A phenylalanine on one of the target's helices sat in the middle of this binding site, with an aspartate a turn further along and an arginine in the loop just before it. The target was a DUF2249 domain-containing protein from Vibrio tapetis, and the binder was a 123-residue nanobody. Every structure here was computed, and every effect on binding came from calculation rather than experiment.

Target sequence: MDLQQVTSLDVSELEPPQPMQLITAALQKLAIGEVVSVKHRRIPFPLFDMLAGRFDYFCDEITSSHYQIYFWQLKDSKAKALAEHLSLNSRSKDQRDLEKLDLEKLALKKLGNHKSSSEHDK

Starting nanobody: QVQLQESGGGLVQAGSSLRLACAATGSTFSSYNMGWYRQAPGKQRGMVAIISAYGTPLYADSVKGRFTISRDNAKNTVYLQMNSLKPEDTATYYCHAEPYDDEMRREPPPDYWGQGTQVTVSS

In silico complex, binder last:
Amino acid sequence: MDLQQVTSLDVSELEPPQPMQLITAALQKLAIGEVVSVKHRRIPFPLFDMLAGRFDYFCDEITSSHYQIYFWQLKDSKAKALAEHLSLNSRSKDQRDLEKLDLEKLALKKLGNHKSSSEHDK
Amino acid sequence: QVQLQESGGGLVQAGSSLRLACAATGSTFSSYNMGWYRQAPGKQRGMVAIISAYGTPLYADSVKGRFTISRDNAKNTVYLQMNSLKPEDTATYYCHAEPYDDEMRREPPPDYWGQGTQVTVSS
Repeated sequence: MDLQQVTSLDVSELEPPQPMQLITAALQKLAIGEVVSVKHRRIPFPLFDMLAGRFDYFCDEITSSHYQIYFWQLKDSKAKALAEHLSLNSRSKDQRDLEKLDLEKLALKKLGNHKSSSEHDK
Repeated sequence: QVQLQESGGGLVQAGSSLRLACAATGSTFSSYNMGWYRQAPGKQRGMVAIISAYGTPLYADSVKGRFTISRDNAKNTVYLQMNSLKPEDTATYYCHAEPYDDEMRREPPPDYWGQGTQVTVSS
């Protein structure tokens, strides 16, 4: 993992206004070729409205309460490609994790050791 | 309370275009973020595109460059222009409205959903 090119934040459990403050602080330090990667519990539209025309970004919805957002400098093709790679890698891992959980539930049911199921998004 | 009605879905060939529309009634449209979500059989509903109350769009990476979201506040309508359609775009498309959230509260405000319109893209 190239940690020099990616700043990762998890603001999903933080109270307002901390998510906005931390993200904006990270963006102020963002250099060409770098990405800010953010885990958030909601889509931060006030931030997107403030950043319109200043940064590029996209947002992956993992669940209805979990979002992965990537930010980079305008017209920075290298950072954009890095963000797209991070996004694809993250989504593939989440799908594998869900498939693994389903297989574990099936195995436990056949053994009769445990009947609990994990609630998926809650 | 907001009521949403989608239109414009249908069956098209891959590479074609469609334009979805969602008309809103019952509340102040201009103070809402408006969006489109989609759900294919056996999959979770996922974000496609949202346009903020101030007109800033947000796209899922899988549709960026092919889909364009827009809004007409005078007509209380949000649109999704879908170009270069692929079979993987096949889904029920749902219109979504949420009040603009300034993020000063811990919990997001409640949202509203349309009934959905089917888009089917054949190869």

Numbering runs sequentially along each chain and follows no antibody scheme. At the start, the binder's N33, I50, S52 and L58 surrounded that phenylalanine, target F45. Binder S52, T56 and Y100 hydrogen-bonded to target D49, while CDR3 lay along the loop carrying target R42. Each variant was built on and compared with the parent sequence, meaning the best design up to that point.

The first variant changed D to N at position 102 in CDR3, where the aspartate only grazed target P46. Due to this edit, the predicted interaction was badly undermined. The variant could not be placed on the target with confidence and was dropped. So slight a contact does not explain the loss, but asparagine keeps the size while removing the charge, so the charge may have mattered.

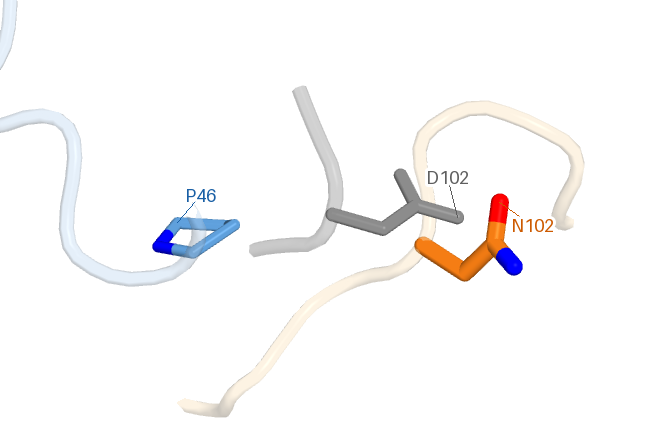
D to N at position 102, overlaid on the parent pose near target P46, with the old side chain in gray, the new one in orange and target residues in blue. Here and below, any dashes link polar atoms that lie close in one sampled model; a bond that most other predictions lack is treated as absent in the text.

Next door came D to A at position 101, whose aspartate formed a salt bridge with target R42. Our calculations indicated that this edit strongly disfavored complex formation. No reliable pose emerged, and D101 stayed. A methyl group cannot pair with arginine, so the missing salt bridge was the likely cause.

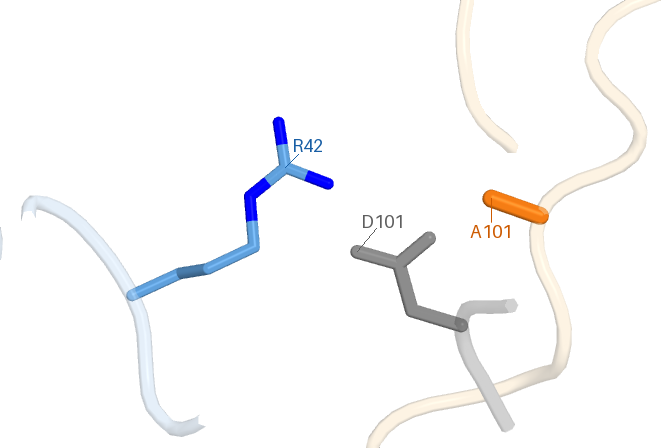
D to A at position 101, overlaid on the parent pose beside target R42.

In CDR1, T to D at position 28 replaced a threonine that had no lasting contact with the target. With this edit in the binder, predicted binding stayed about put. The aspartate found no partner either, presumably because it lay outside the interface, and the parent sequence was unchanged.

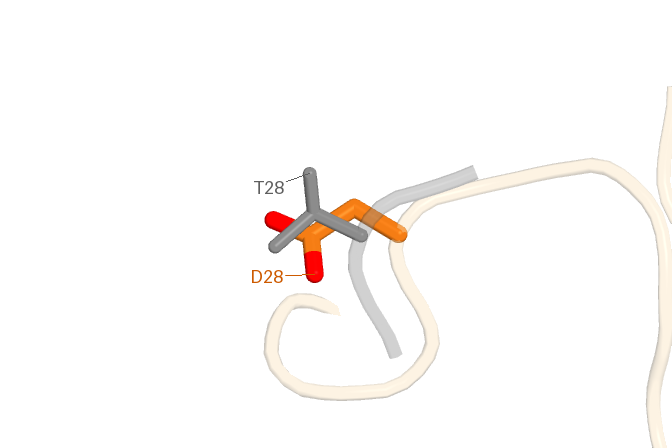
T to D at position 28, with no target residue close enough to draw.

Another variant combined L to V at position 58, Y to F at position 100 and E to W at position 107. L58, in CDR2, had rested against target I43, F45, F48, Y57 and C59. In CDR3, Y100 had packed against target P46 and hydrogen-bonded to D49, while E107 only brushed R42. Due to these edits, the modelled interaction was severely weakened, and they were discarded. There was no trustworthy pose to inspect. Valine may have underfilled the hydrophobic patch, and phenylalanine lacks tyrosine's hydroxyl, but the blame could not be assigned to any single edit.

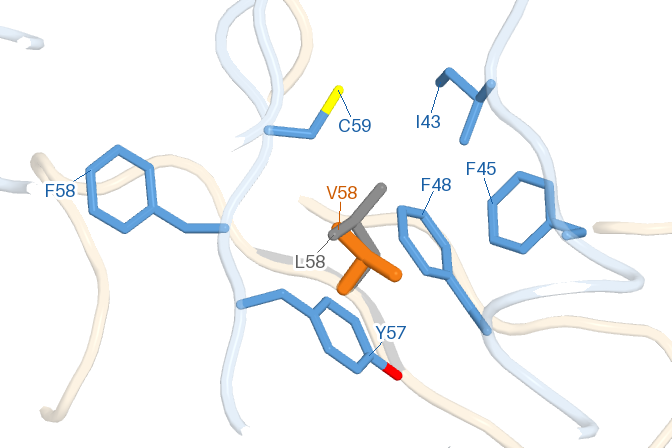
L to V at position 58, overlaid on the parent pose among target I43, F45, F48, Y57, F58 and C59.

Then came I to L at position 50, a CDR2 residue that leaned on target F45. The calculations indicated that this edit heavily disfavored the complex. No dependable pose was found, so I50 remained. Leucine has the same volume but branches one carbon further out, which suggests that shape mattered here as well as hydrophobicity.

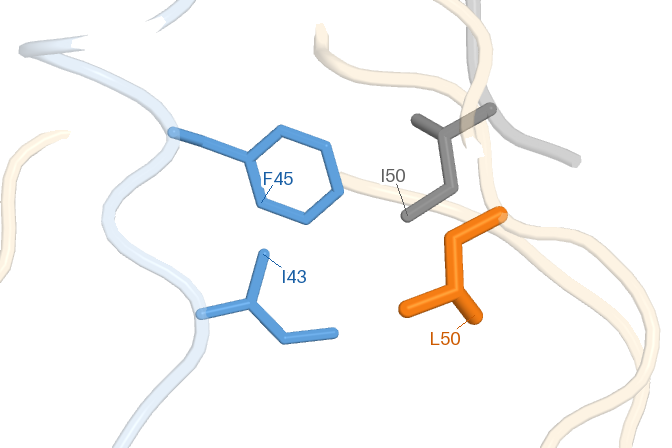
I to L at position 50, shown with target I43 and F45.

The following variant paired T to D at position 28 with P to R at position 57. T28 had no steady partner, and the CDR2 proline just skimmed target Y57. With both edits made, predicted binding went up sharply, and this became the parent sequence. Neither new side chain held a steady contact, but the pose shifted. Binder Y100 now also packed against target F45 and D49, binder M104 reached R42, and binder E103 left R42, P44 and P46. Since the edit at 28 had been neutral alone, the one at 57 probably drove the gain, perhaps because removing proline's rigid ring let the backbone settle differently.

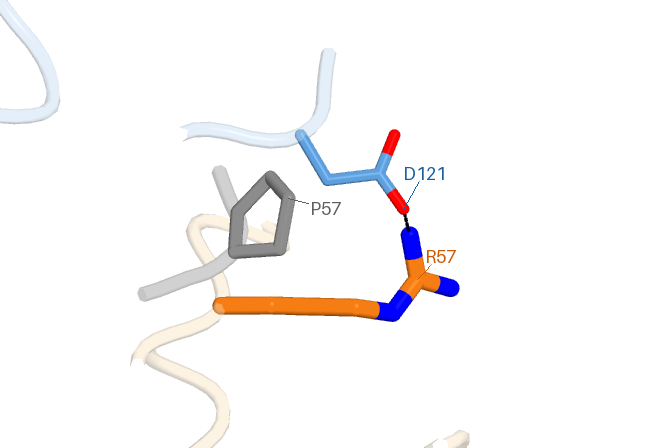
P to R at position 57, shown with target D121.

On this new parent sequence, D to E at position 102 revisited the aspartate at the edge of target P46. The edit left the predicted interaction essentially undisturbed and was not adopted. Glutamate grazed the proline just as lightly. Taken with the earlier asparagine, this hinted that negative charge counted for more than length here.

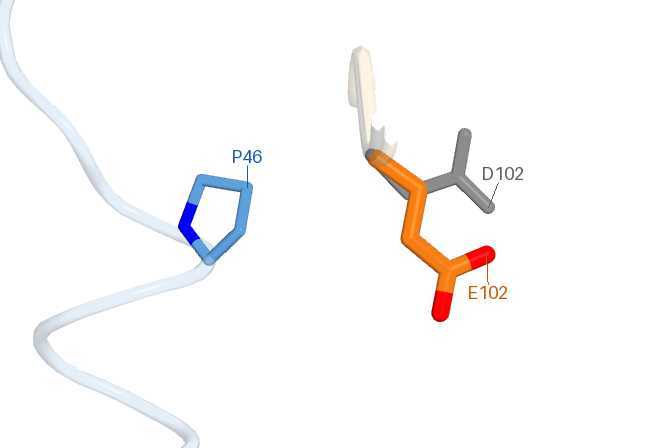
D to E at position 102 beside target P46.

The next variant carried Y to W at position 54, R to G at position 57 and P to R at position 109. In CDR2, Y54 had lain against target D49 and R57 had no stable contact, while P109 in CDR3 scarcely met target R42. Our calculations indicated that the combination strongly disfavored complex formation. It gave no credible pose and was set aside. A bulkier ring near target D49, a looser backbone or a positive charge near target R42 could each have contributed.

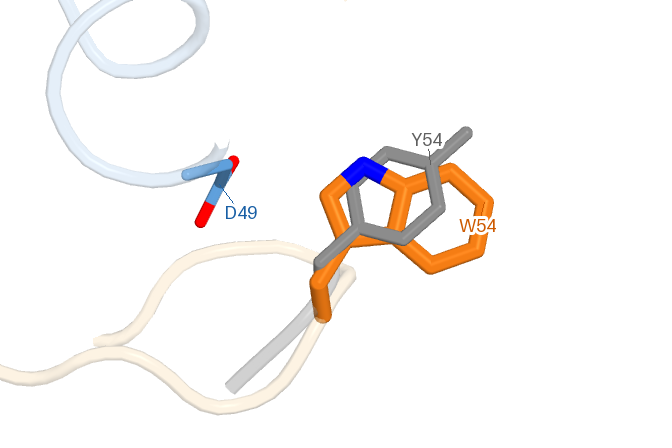
Y to W at position 54, overlaid on the parent pose next to target D49.

E to D at position 98 shortened a CDR3 residue that had no consistent target contact at this stage. With this edit, predicted binding dropped steeply, so E98 was retained. The aspartate made no steady contact either, yet the binder shifted on the target. The contacts offered no explanation, although the longer side chain may have helped to position CDR3.

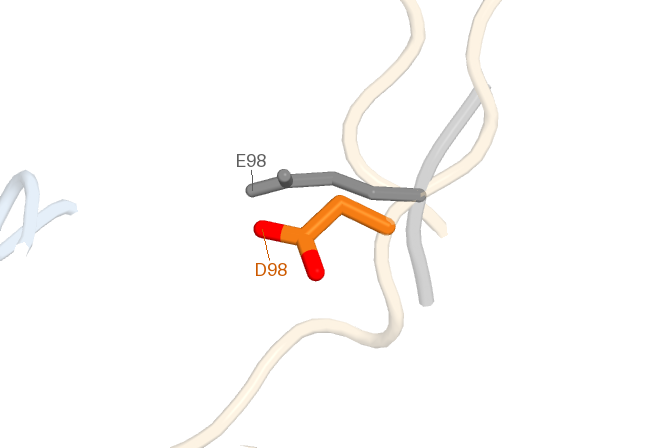
E to D at position 98, with no target residue within drawing range.

Another variant brought together L to I at position 58, D to E at position 102 and D to S at position 111. L58 had been touching target I43, F45, F48 and C59, D102 barely reached P46, and D111 in CDR3 had no steady partner. Due to these edits, the predicted interaction was reinforced, and all three entered the parent sequence. I58 kept target F45, F48 and C59 and traded I43 for Y57, while E102 and S111 added no contacts. A better hydrophobic fit was plausible, and the edit at 102 had been neutral alone, but removing the charge at 111 could also have helped.

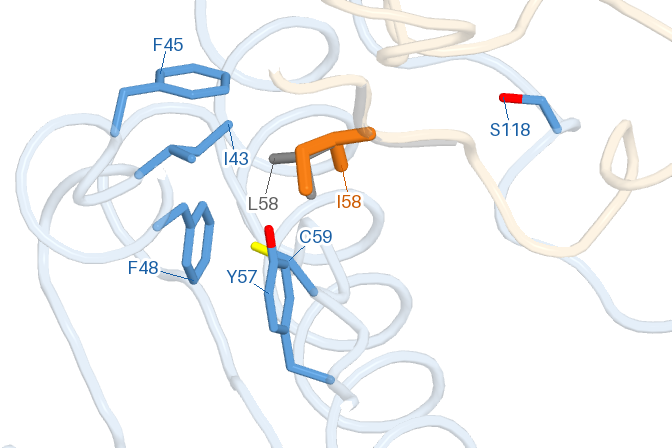
L to I at position 58 among target I43, F45, F48, Y57, C59 and S118.

T to I at position 56 was then tried with M to F at position 104. T56 had packed against target F45 and F48 and hydrogen-bonded to D49, while M104 lay across R42, P44 and P46. The calculations indicated that the pair strongly disfavored binding, and neither was kept. F104 held the methionine's contacts and added target P19 and H40. I56 retained the packing but lost the hydrogen bond, and binder S52 lost its bond to target D49 too. The extra packing may not have repaid the cost of stripping partners from a carboxylate, though the edits were not tested apart.

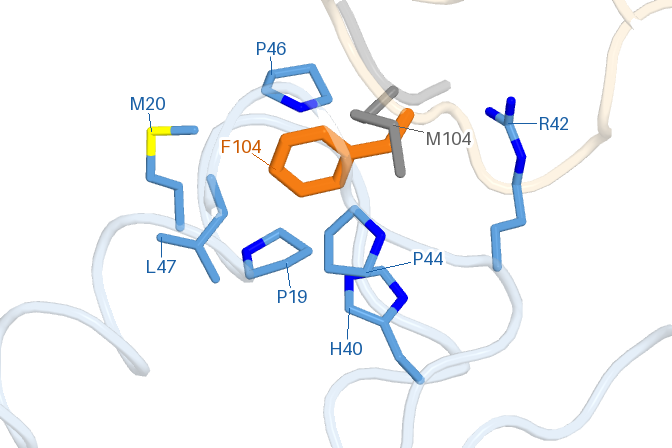
M to F at position 104 among target P19, M20, H40, R42, P44, P46 and L47.

A further variant had T to V at position 56, Y to F at position 100 and D to Y at position 101. T56 and Y100 had both packed around target F45 and hydrogen-bonded to D49, and D101 had lain against R42 in a salt bridge. With these edits, predicted binding fell a long way. The variant had no convincing pose and was abandoned. Each edit removed a polar group that the target had been using, so the losses may well have compounded.

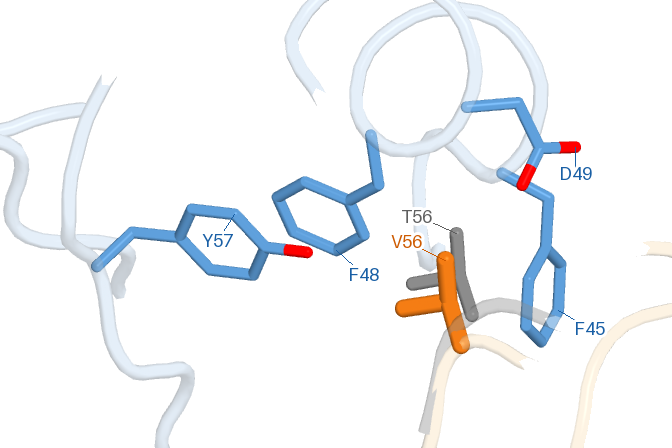
T to V at position 56, shown with target F45, F48, D49 and Y57.

D to G at position 101 came with P to K at position 109. The aspartate had been paired with target R42, which the proline barely reached. Due to these edits, the computed interaction was greatly undermined, and the parent sequence stood. G101 merely skimmed target P46, K109 found no steady partner, and the pose moved. Binder S52 lost its hydrogen bond to target D49, M104 came off P44, and R105 lost its backbone bond to R42. This fitted the idea that D101 anchored CDR3, although the lysine may have shared the blame.

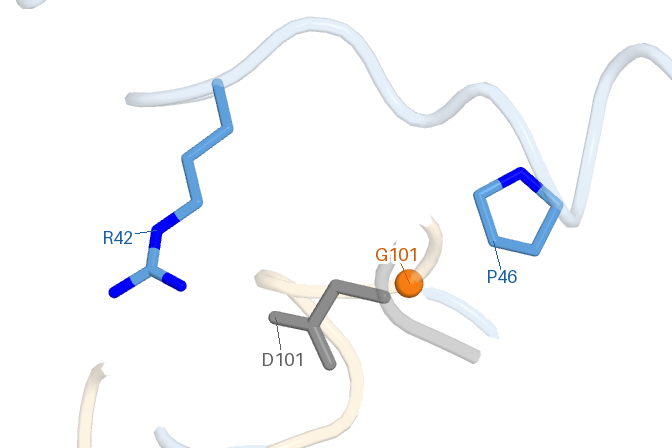
D to G at position 101, shown with target R42 and P46.

S to T at position 52 added a methyl group to a CDR2 residue that touched target F45 and hydrogen-bonded to D49. Our calculations indicated that this edit favored complex formation, and it joined the parent sequence. T52 kept both interactions and also packed against target D49. Binder M47 gained contact with target C59, binder Y59 formed a backbone-to-backbone hydrogen bond with that cysteine, and binder D61 met target F58. Meanwhile, binder T56 came off target F45, and D101 stopped packing on R42 while keeping its salt bridge. Threonine probably filled the space better without giving up the hydroxyl.

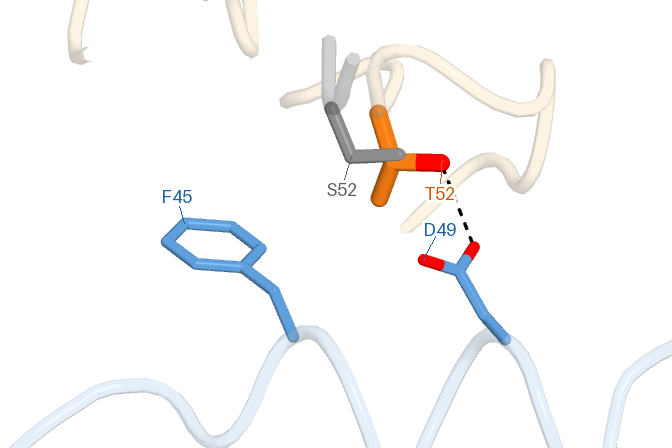
S to T at position 52 beside target F45 and D49.

The next set was N to F at position 33, E to Q at position 98 and E to S at position 107. N33 in CDR1 had rested on target F45, E98 by now formed a salt bridge with R42, and E107 had no regular partner. With these edits, predicted binding went down sharply. No reliable pose remained, and none was carried forward. Crowding at target F45 and the loss of negative charge near R42 were both possible causes.

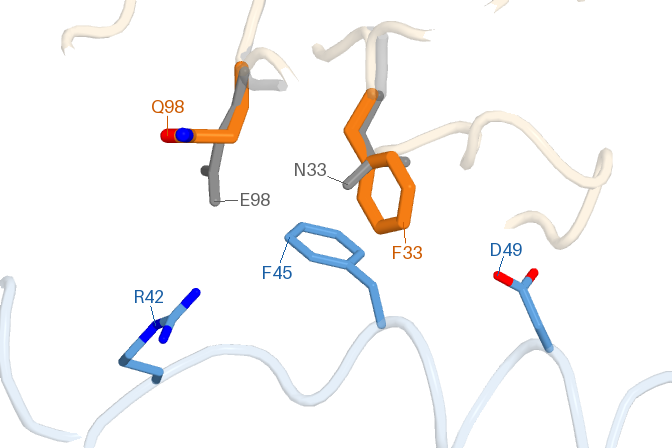
N to F at position 33 and E to Q at position 98, overlaid on the parent pose with target R42, F45 and D49.

R to H at position 57 replaced a residue that by this stage made a backbone hydrogen bond to target Y57. The edit left the predicted interaction about the same, so the arginine stayed. Histidine made the same bond, consistent with the main chain mattering more here than arginine's charge.

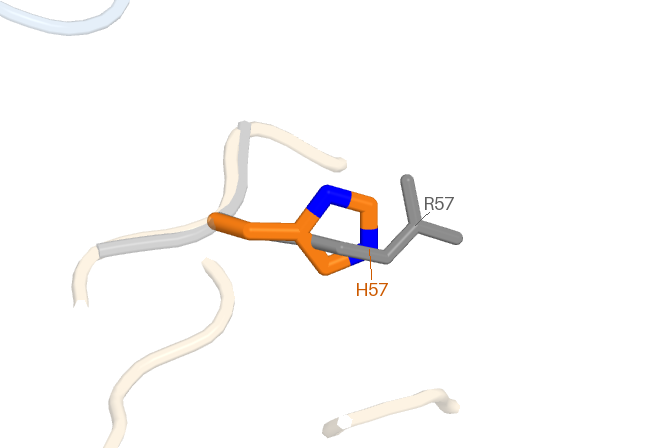
R to H at position 57, with no target residue near enough to show.

The best design overall was the variant that introduced T52, which also carried D28, R57, I58, E102 and S111. Its predicted binding was far better than that of the starting nanobody, and its interface was modelled with confidence.

Final nanobody: QVQLQESGGGLVQAGSSLRLACAATGSDFSSYNMGWYRQAPGKQRGMVAIITAYGTRIYADSVKGRFTISRDNAKNTVYLQMNSLKPEDTATYYCHAEPYDEEMRREPPPSYWGQGTQVTVSS

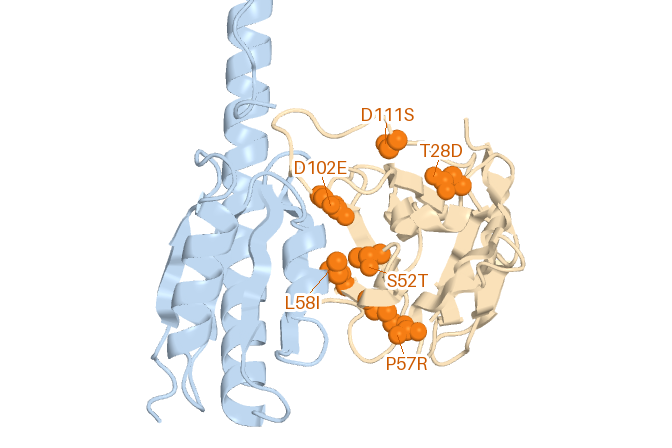
The whole final complex, with the target in pale blue, the binder in pale orange and side chains that differ from the start as orange spheres.

Taken together, the predictions favored closely fitted packing around target F45 and F48, with isoleucine at binder positions 50 and 58 and N33 alongside. At target D49 they favored hydroxyl-bearing side chains, namely binder T52, T56 and Y100. At target R42 they favored the acidic binder residues E98 and D101, with M104 and P108 packed nearby, an acid retained at 102 and binder R106 pairing with target E15. Along the target's strand, the final model used backbone hydrogen bonds from binder M47, R57 and Y59, with either arginine or histidine serving at 57. The framework added salt bridges from binder K64 to target D56 and from binder D61 to target R91.

The predictions argued against removing the charge at binder positions 101 or 102, shortening E98 and swapping I50 for leucine. Less certainly, because those edits came in groups, they also argued against trading the hydroxyls around target D49 for hydrophobic groups, adding larger aromatics at binder positions 33, 54, 104 or 107, and placing a positive charge at 109.